The surface covered by this antibody Fv had two quite different parts: a charged helix with the loop leading into it, and a neighbouring patch rich in aromatic side chains. It belonged to an FCP1 homology domain-containing protein from Desulfomicrobium baculatum, of which the sequence here may be a single domain. All the structures and effects described below came from computation, and none was measured in an experiment.

Target sequence: MIDRMDVIALDLEGTLISDAESQRPRPGLRKFLVACKKMAGRVVMFTAVKEDRFRAVARSLVNRRYVPPWFENMEYISWSGFKKDLRFIPRANPELAVLVDDYPDFVLSEQVHRWIKVESFQSPYSCYDTELSRVLKILEQMNE

Starting Fv: VH: EVKLVESEGGLVQPGSSMKFSCTASGFIFLDYEMAWVRQVPGKGLEWVANISGISGTPDYLDSLKSRFIISRDNAKNILYLQMSSLKSEDTATYYCAREFSTSGFAYWGQGTTLTVSS VL: DIVMTQSQKFMSTSVGDRVSVTCKASQNIVRFLAWYQQKPGQSPKALIYSATKRFSGVPDRFTGSGSGTDFTLTINNVQSEDLAYFCQQDNLQSSTFGGGTKLEIK

The two are predicted to dock like this:
Amino acid sequence: MIDRMDVIALDLEGTLISDAESQRPRPGLRKFLVACKKMAGRVVMFTAVKEDRFRAVARSLVNRRYVPPWFENMEYISWSGFKKDLRFIPRANPELAVLVDDYPDFVLSEQVHRWIKVESFQSPYSCYDTELSRVLKILEQMNE
Amino acid sequence: EVKLVESEGGLVQPGSSMKFSCTASGFIFLDYEMAWVRQVPGKGLEWVANISGISGTPDYLDSLKSRFIISRDNAKNILYLQMSSLKSEDTATYYCAREFSTSGFAYWGQGTTLTVSS
Amino acid sequence: DIVMTQSQKFMSTSVGDRVSVTCKASQNIVRFLAWYQQKPGQSPKALIYSATKRFSGVPDRFTGSGSGTDFTLTINNVQSEDLAYFCQQDNLQSSTFGGGTKLEIK
Repeated sequence: MIDRMDVIALDLEGTLISDAESQRPRPGLRKFLVACKKMAGRVVMFTAVKEDRFRAVARSLVNRRYVPPWFENMEYISWSGFKKDLRFIPRANPELAVLVDDYPDFVLSEQVHRWIKVESFQSPYSCYDTELSRVLKILEQMNE
Repeated sequence: EVKLVESEGGLVQPGSSMKFSCTASGFIFLDYEMAWVRQVPGKGLEWVANISGISGTPDYLDSLKSRFIISRDNAKNILYLQMSSLKSEDTATYYCAREFSTSGFAYWGQGTTLTVSS
Repeated sequence: DIVMTQSQKFMSTSVGDRVSVTCKASQNIVRFLAWYQQKPGQSPKALIYSATKRFSGVPDRFTGSGSGTDFTLTINNVQSEDLAYFCQQDNLQSSTFGGGTKLEIK
């Protein structure tokens, strides 16, 4: 049956890239983002990186062709506190949103069933890292 | 080099208004959230307000939001703090600060002192 | 309202020592914690963000540890200067600071 997923919420640091300062793209980043956009109605940025800084990082990644052009202008989730509560996503049912994040401490205990854990992308940065491919398969299975 | 320079401080009476400015250089001002933090003599630090770059959205310490207004001029790279109905407890050194890409304040100005006394 | 407590206002130590400055949050703040150093008459200098990560240019003799409610700044090879250390929580909207810990160098 349809496993409805209206929103894919993506972490930035340790998930898609190394960090905002070094900006190393994770292997398969562009392909992953394209696939996410086809799969869900909304793909949103849910990061502890401040929006102004995210927009600058995203602009750099677009110019370097590591991400699709829409990445720079994607919806950014304003949030506060200490947990990435899916209820911060405006006009979304938290039971139809998915959080892709490498840091378990950000996940609300009552929302763990909506969390896809990603192994942190950190030094030494392997060009053979396949985590985004693994996450994509999980997302595809949820969408079936 | 990141540089933040606050305007000159002053001595004012209770009930007065005062406006501080902070001139920023050495970075793309629009790309960063900016903040004001104050330090009461002999005490710790207290966050006053912050303001996002692109959207210009402010947040305030709850006790100050009725009297203080943070703003920015992105064309001139200037951060402002408008303070009204000043009280003796507002006496402090006020710091302009640049928020880091995550939590924390990576860069601070030298500070400017406001004294509110009769 | 999150209270950050640094229970030791003053700590005595000697040049070259290893010292630990502690900070306790009134509730679980995960890793949303920063540490600052301040010299008399100067503005704060950033040391640690996200509980354990050093800001650019900060020597590795400064180490942050902890998560949740209990946090520690460890300072190896203490220098001969009078310095204060402050912790800060930041919930991405507002923040609060600890009261500070001053090292007294013998």

Heavy-chain residues are marked H: and light-chain residues L:, while target residues have no prefix. Numbering runs sequentially along each chain and follows no antibody scheme.

In the starting model the heavy chain took the charged side. H:D31 formed a salt bridge with R59, H:E33 and H:E99 paired with K50, and CDR-H2 made backbone hydrogen bonds with D52. In CDR-H3, H:S101 bonded backbone to backbone with K50 and lay against R53. The light chain covered the loop from W79 to F82 and reached across to Y103, D105 and F106.

The first design, L:R31K in CDR-L1, was predicted to impair binding. The arginine had rested against Y103, and with lysine the complex could not be modelled with confidence. Lysine keeps the charge but lacks the flat guanidinium group that can lie along an aromatic ring. That may have mattered in this starting context, though there was no reliable structure in which to check it.

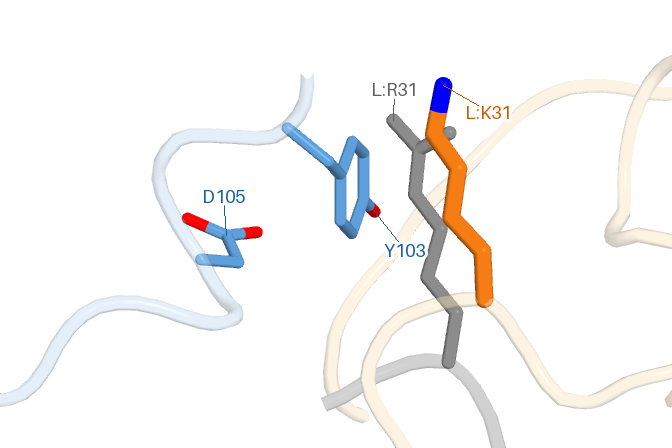
Close-up of L:R31K with Y103 and D105, showing the old side chain in gray, the new one in orange and the target's residues in blue. Each close-up shows one of several predicted models, with close polar atoms joined by dashes; some don't hold up in repeat predictions, and the text doesn't count them.

Next door, L:V30L was also predicted to weaken binding relative to the starting Fv. The valine had touched F82 and D105, whereas the leucine variant gave no dependable pose. Leucine is longer and branches farther from the backbone, so a reasonable inference was that the space suited a more compact side chain.

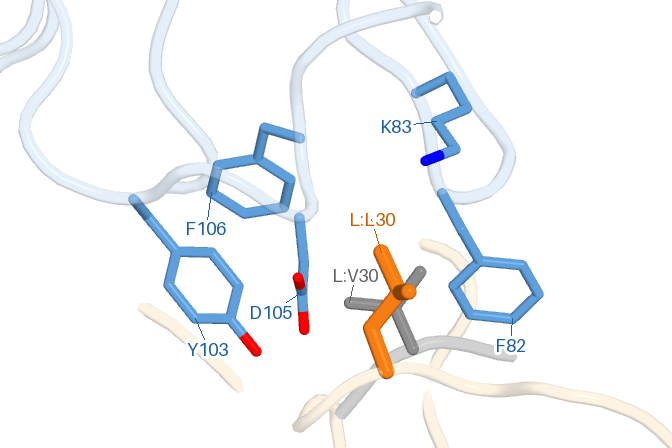
Close-up of L:V30L with target residues F82, K83, Y103, D105 and F106.

L:L92I, in CDR-L3, was predicted to improve binding, and this design became the current lead. Leucine and isoleucine both packed against W79, so the replacement changed the shape of a hydrophobic contact while keeping its partner. Elsewhere H:T102 came onto V49, while the backbone hydrogen bonds from H:I54 to D52 and from L:N91 to G81 were lost. Moving the branch to the beta carbon may have seated the Fv a little differently, but this mixed exchange of contacts did not clearly explain the gain.

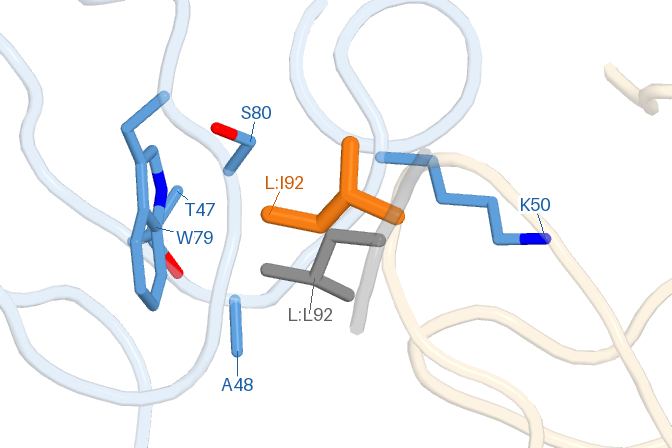
Close-up of L:L92I with target residues T47, A48, K50, W79 and S80.

With L:I29Y added to that lead, predicted binding was severely impaired. The tyrosine still contacted F82, as the isoleucine had, but the whole pose shifted. H:R98 found a salt bridge with E21, H:F100 met D19, and H:S101 hydrogen-bonded to E13. In exchange, H:S101 left K50 and R53, and H:G53 lost its backbone bond with D52. The larger ring probably could not fit beside F82 without displacing the Fv, and the new contacts did not make up for those it gave up.

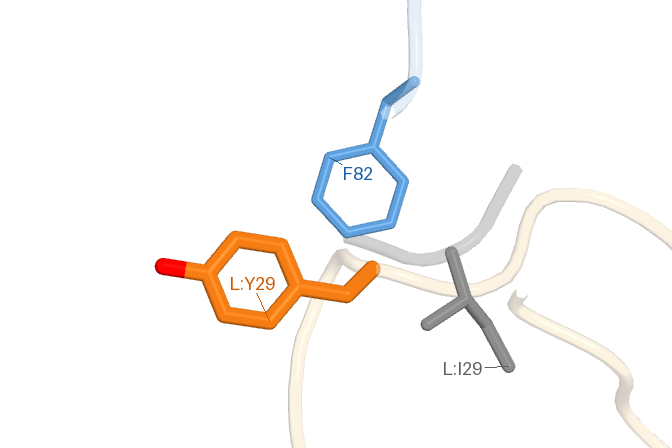
Close-up of L:I29Y with target residue F82.

The replacement L:Q93Y was predicted to impair binding greatly. This CDR-L3 glutamine had lain against S80, on the loop between W79 and F82, and no trustworthy placement emerged with tyrosine. A flexible polar side chain can adapt to a small loop residue such as serine, whereas a rigid ring may have demanded more room than was available.

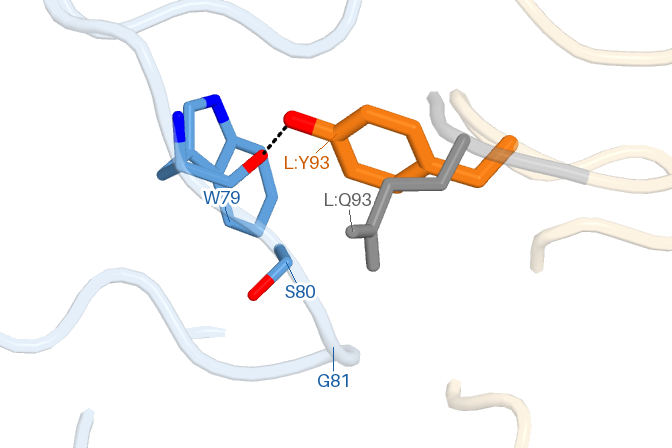
Close-up of L:Q93Y with target residues W79, S80 and G81.

A large predicted loss of binding followed from L:F32T. In the current lead this CDR-L1 phenylalanine touched A48, W79, F82 and F106, putting it at the heart of the aromatic patch. The threonine variant could not be placed reliably. Being small and partly polar, threonine presumably could not span those residues or bury their hydrophobic surfaces.

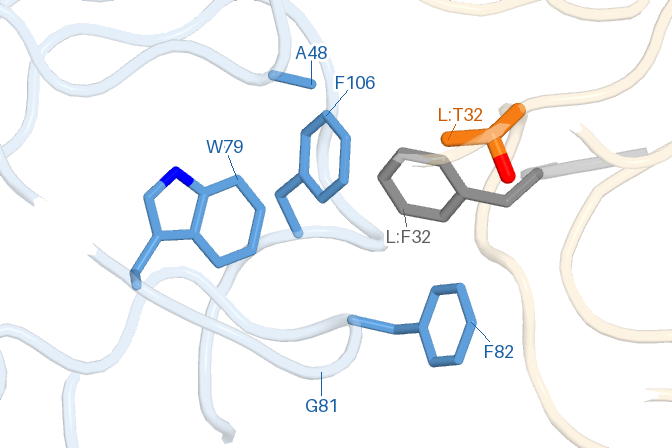
Close-up of L:F32T with target residues A48, W79, G81, F82 and F106.

The next design combined H:G53P with H:E99N and was predicted to impair binding markedly. The CDR-H2 glycine had made a backbone hydrogen bond with D52, and the CDR-H3 glutamate a salt bridge with K50. The variant's binding mode was uncertain. Proline restricts the backbone and has no amide hydrogen to donate, while asparagine removes the charge that complemented K50. Either could have done the damage, and since they came together the blame could not be divided.

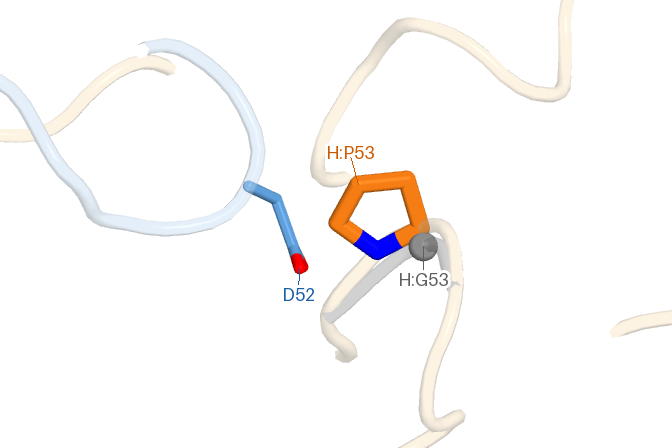
Close-up of H:G53P with target residue D52, the variant laid onto the earlier design's pose.

L:V30L was then tried on the lead carrying L:I92, where it was predicted to impair binding sharply. Here the valine was surrounded by F82, Y103, D105 and F106, and leucine once more left the model without a credible pose. The same direction of effect in both backgrounds supported the idea of a snug site, where hydrophobicity alone was not enough.

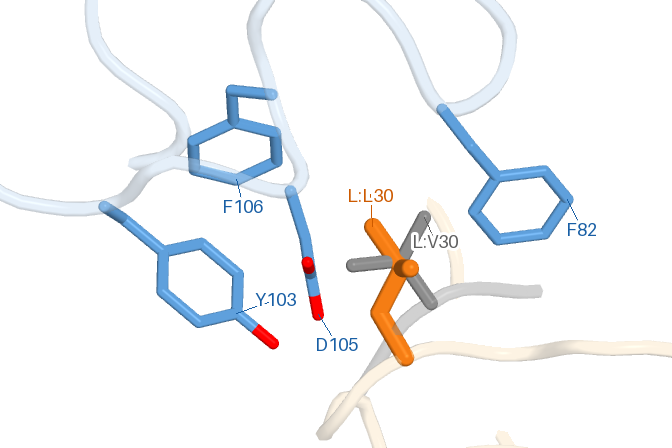
Close-up of L:V30L with target residues F82, Y103, D105 and F106.

In CDR-H2, H:I54T was predicted to improve binding and joined L:L92I in the current lead. The isoleucine had only grazed D52. With threonine, the backbone hydrogen bond to D52 returned and the side chain formed a hydrogen bond to it as well. A smaller residue may have let the loop settle closer to the aspartate, and a hydroxyl is a natural partner for a carboxylate, though this design could not separate size from polarity. The gain came despite H:E33 now lying near D52, an unfavourable meeting of like charges.

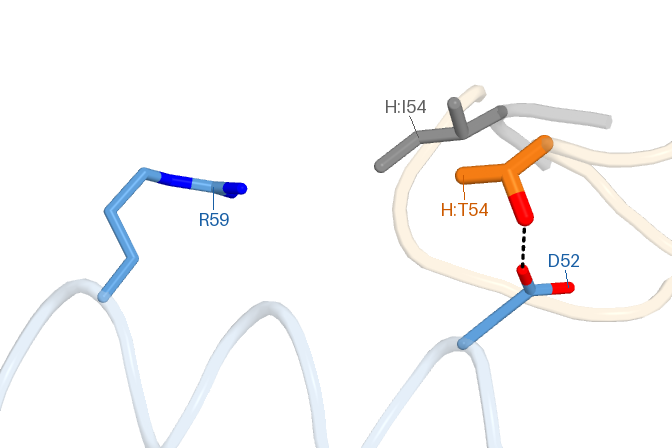
Close-up of H:I54T with target residues D52 and R59.

Together, H:S55T and L:A51I were predicted to improve binding further, and both were carried forward. Neither original residue had held a stable contact with the target. H:T55 just brushed E51 and D52, while L:I51, in CDR-L2, still made no lasting contact. The clearer change was nearby, where H:E33 gained a backbone hydrogen bond with D52 and H:S52 also hydrogen-bonded to that aspartate. The benefit may therefore have been indirect, through better positioning around D52, but neither replacement was tested alone and neither could claim the credit.

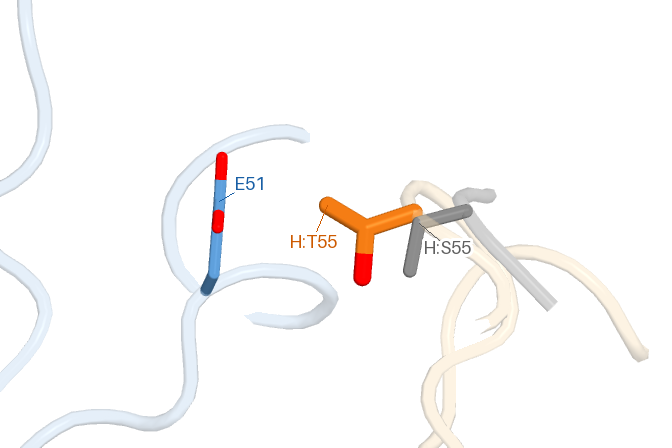
Close-up of H:S55T with target residue E51.

On this new lead, L:R31K left predicted binding essentially unchanged and was not kept. Lysine lay against Y103 and F106 just as arginine did, so the guanidinium group was evidently not essential. The same replacement had been harmful in the starting Fv, and perhaps the interface was now well enough anchored elsewhere to tolerate it.

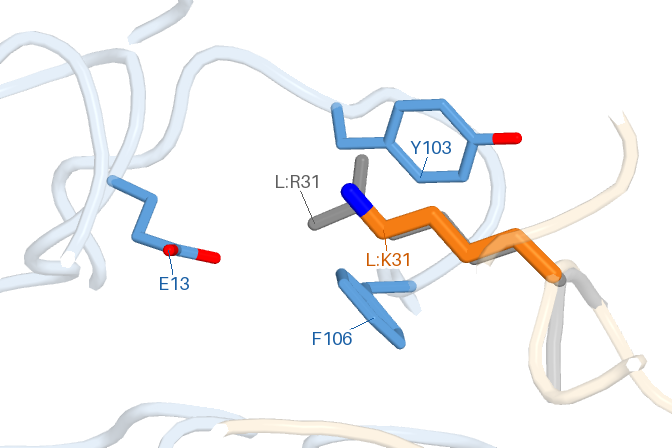
Close-up of L:R31K with target residues E13, Y103 and F106.

Pairing L:R31K with L:D90N was predicted to impair binding heavily. The lysine again kept its contacts with Y103 and F106. The CDR-L3 aspartate had been only marginally in touch with K50, and the asparagine made no persistent contact. H:T102 gained a contact with A48, but H:S101 lost its hold on K50 and R53, and H:E33 its backbone bond with D52. Because L:R31K alone had been neutral on this lead, the loss pointed to L:D90N, at least in this combination. Its negative charge may have helped hold K50 in place for the heavy chain, since electrostatic attraction does not require close packing.

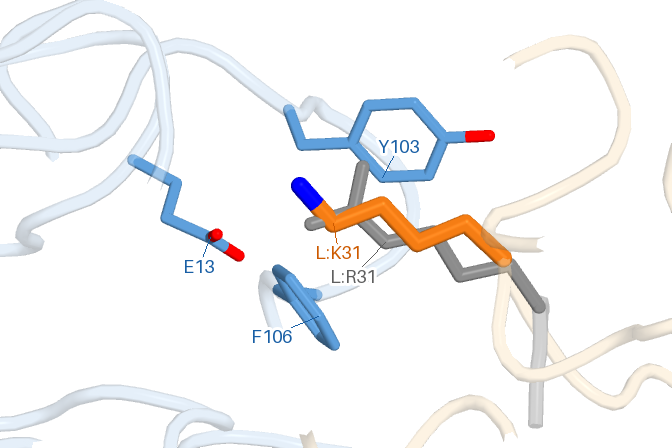
Close-up of L:R31K with target residues E13, Y103 and F106.

H:T54V made no appreciable difference to predicted binding, so the current lead kept its threonine. Valine has nearly the same shape but no hydroxyl. It lost the side-chain hydrogen bond to D52 while retaining the backbone bond and the packing. This suggested that the earlier gain over isoleucine owed more to a compact side chain and a well-placed backbone than to the hydroxyl.

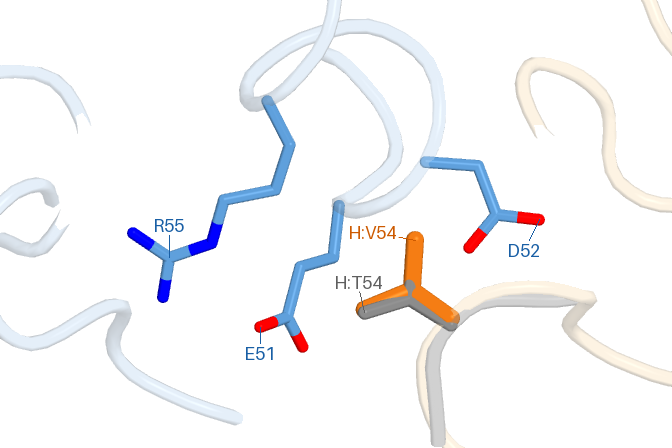
Close-up of H:T54V with target residues E51, D52 and R55.

A design with both H:T54V and L:R31K was likewise predicted to bind about as well as the current lead, and did not displace it. The valine kept the backbone bond and packing at D52 without the side-chain hydrogen bond, and the lysine stayed against Y103 and F106. Replacements that had been neutral separately thus remained neutral together.

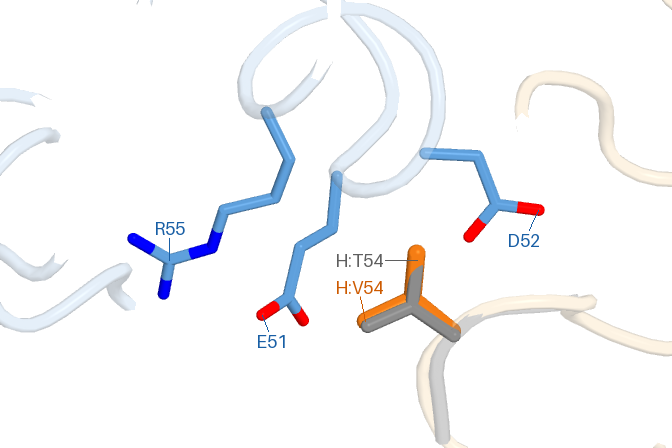
Close-up of H:T54V with target residues E51, D52 and R55.

The best design overall carried H:I54T, H:S55T, L:A51I and L:L92I. It was predicted to bind far better than the starting Fv, and its interface was modelled with confidence.

Final Fv: VH: EVKLVESEGGLVQPGSSMKFSCTASGFIFLDYEMAWVRQVPGKGLEWVANISGTTGTPDYLDSLKSRFIISRDNAKNILYLQMSSLKSEDTATYYCAREFSTSGFAYWGQGTTLTVSS VL: DIVMTQSQKFMSTSVGDRVSVTCKASQNIVRFLAWYQQKPGQSPKALIYSITKRFSGVPDRFTGSGSGTDFTLTINNVQSEDLAYFCQQDNIQSSTFGGGTKLEIK

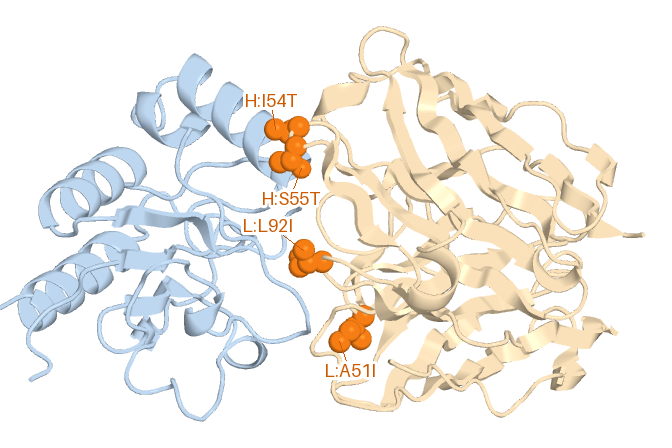
The whole final complex, with the target in pale blue, the binder in pale orange and the side chains that differ from the start as orange spheres.

On the aromatic side of this target, the predictions favoured hydrophobic residues of closely matched shape. These were a phenylalanine at L:32 among A48, W79, F82 and F106, a compact valine at L:30, and isoleucines at L:29 against F82 and at L:92 against A48 and W79. A flexible glutamine suited L:93 beside S80. At L:31, arginine was the safer partner for Y103 and F106, although lysine served equally well in the improved background.

On the charged side, they favoured a CDR-H2 that could lie close to D52 and hydrogen-bond with it, with serine at H:52, glycine at H:53 and a small beta-branched threonine or valine at H:54. The best model also kept H:D31 paired with R59, H:S101 against K50 and R53, and the negative charges of H:E99 and L:D90 near K50. The changes to avoid, as far as the predictions went, were extra bulk at L:29, L:30 or L:93, shrinking the ring at L:32 to a small polar residue, neutralising L:D90, and combining a proline at H:53 with loss of the charge at H:99.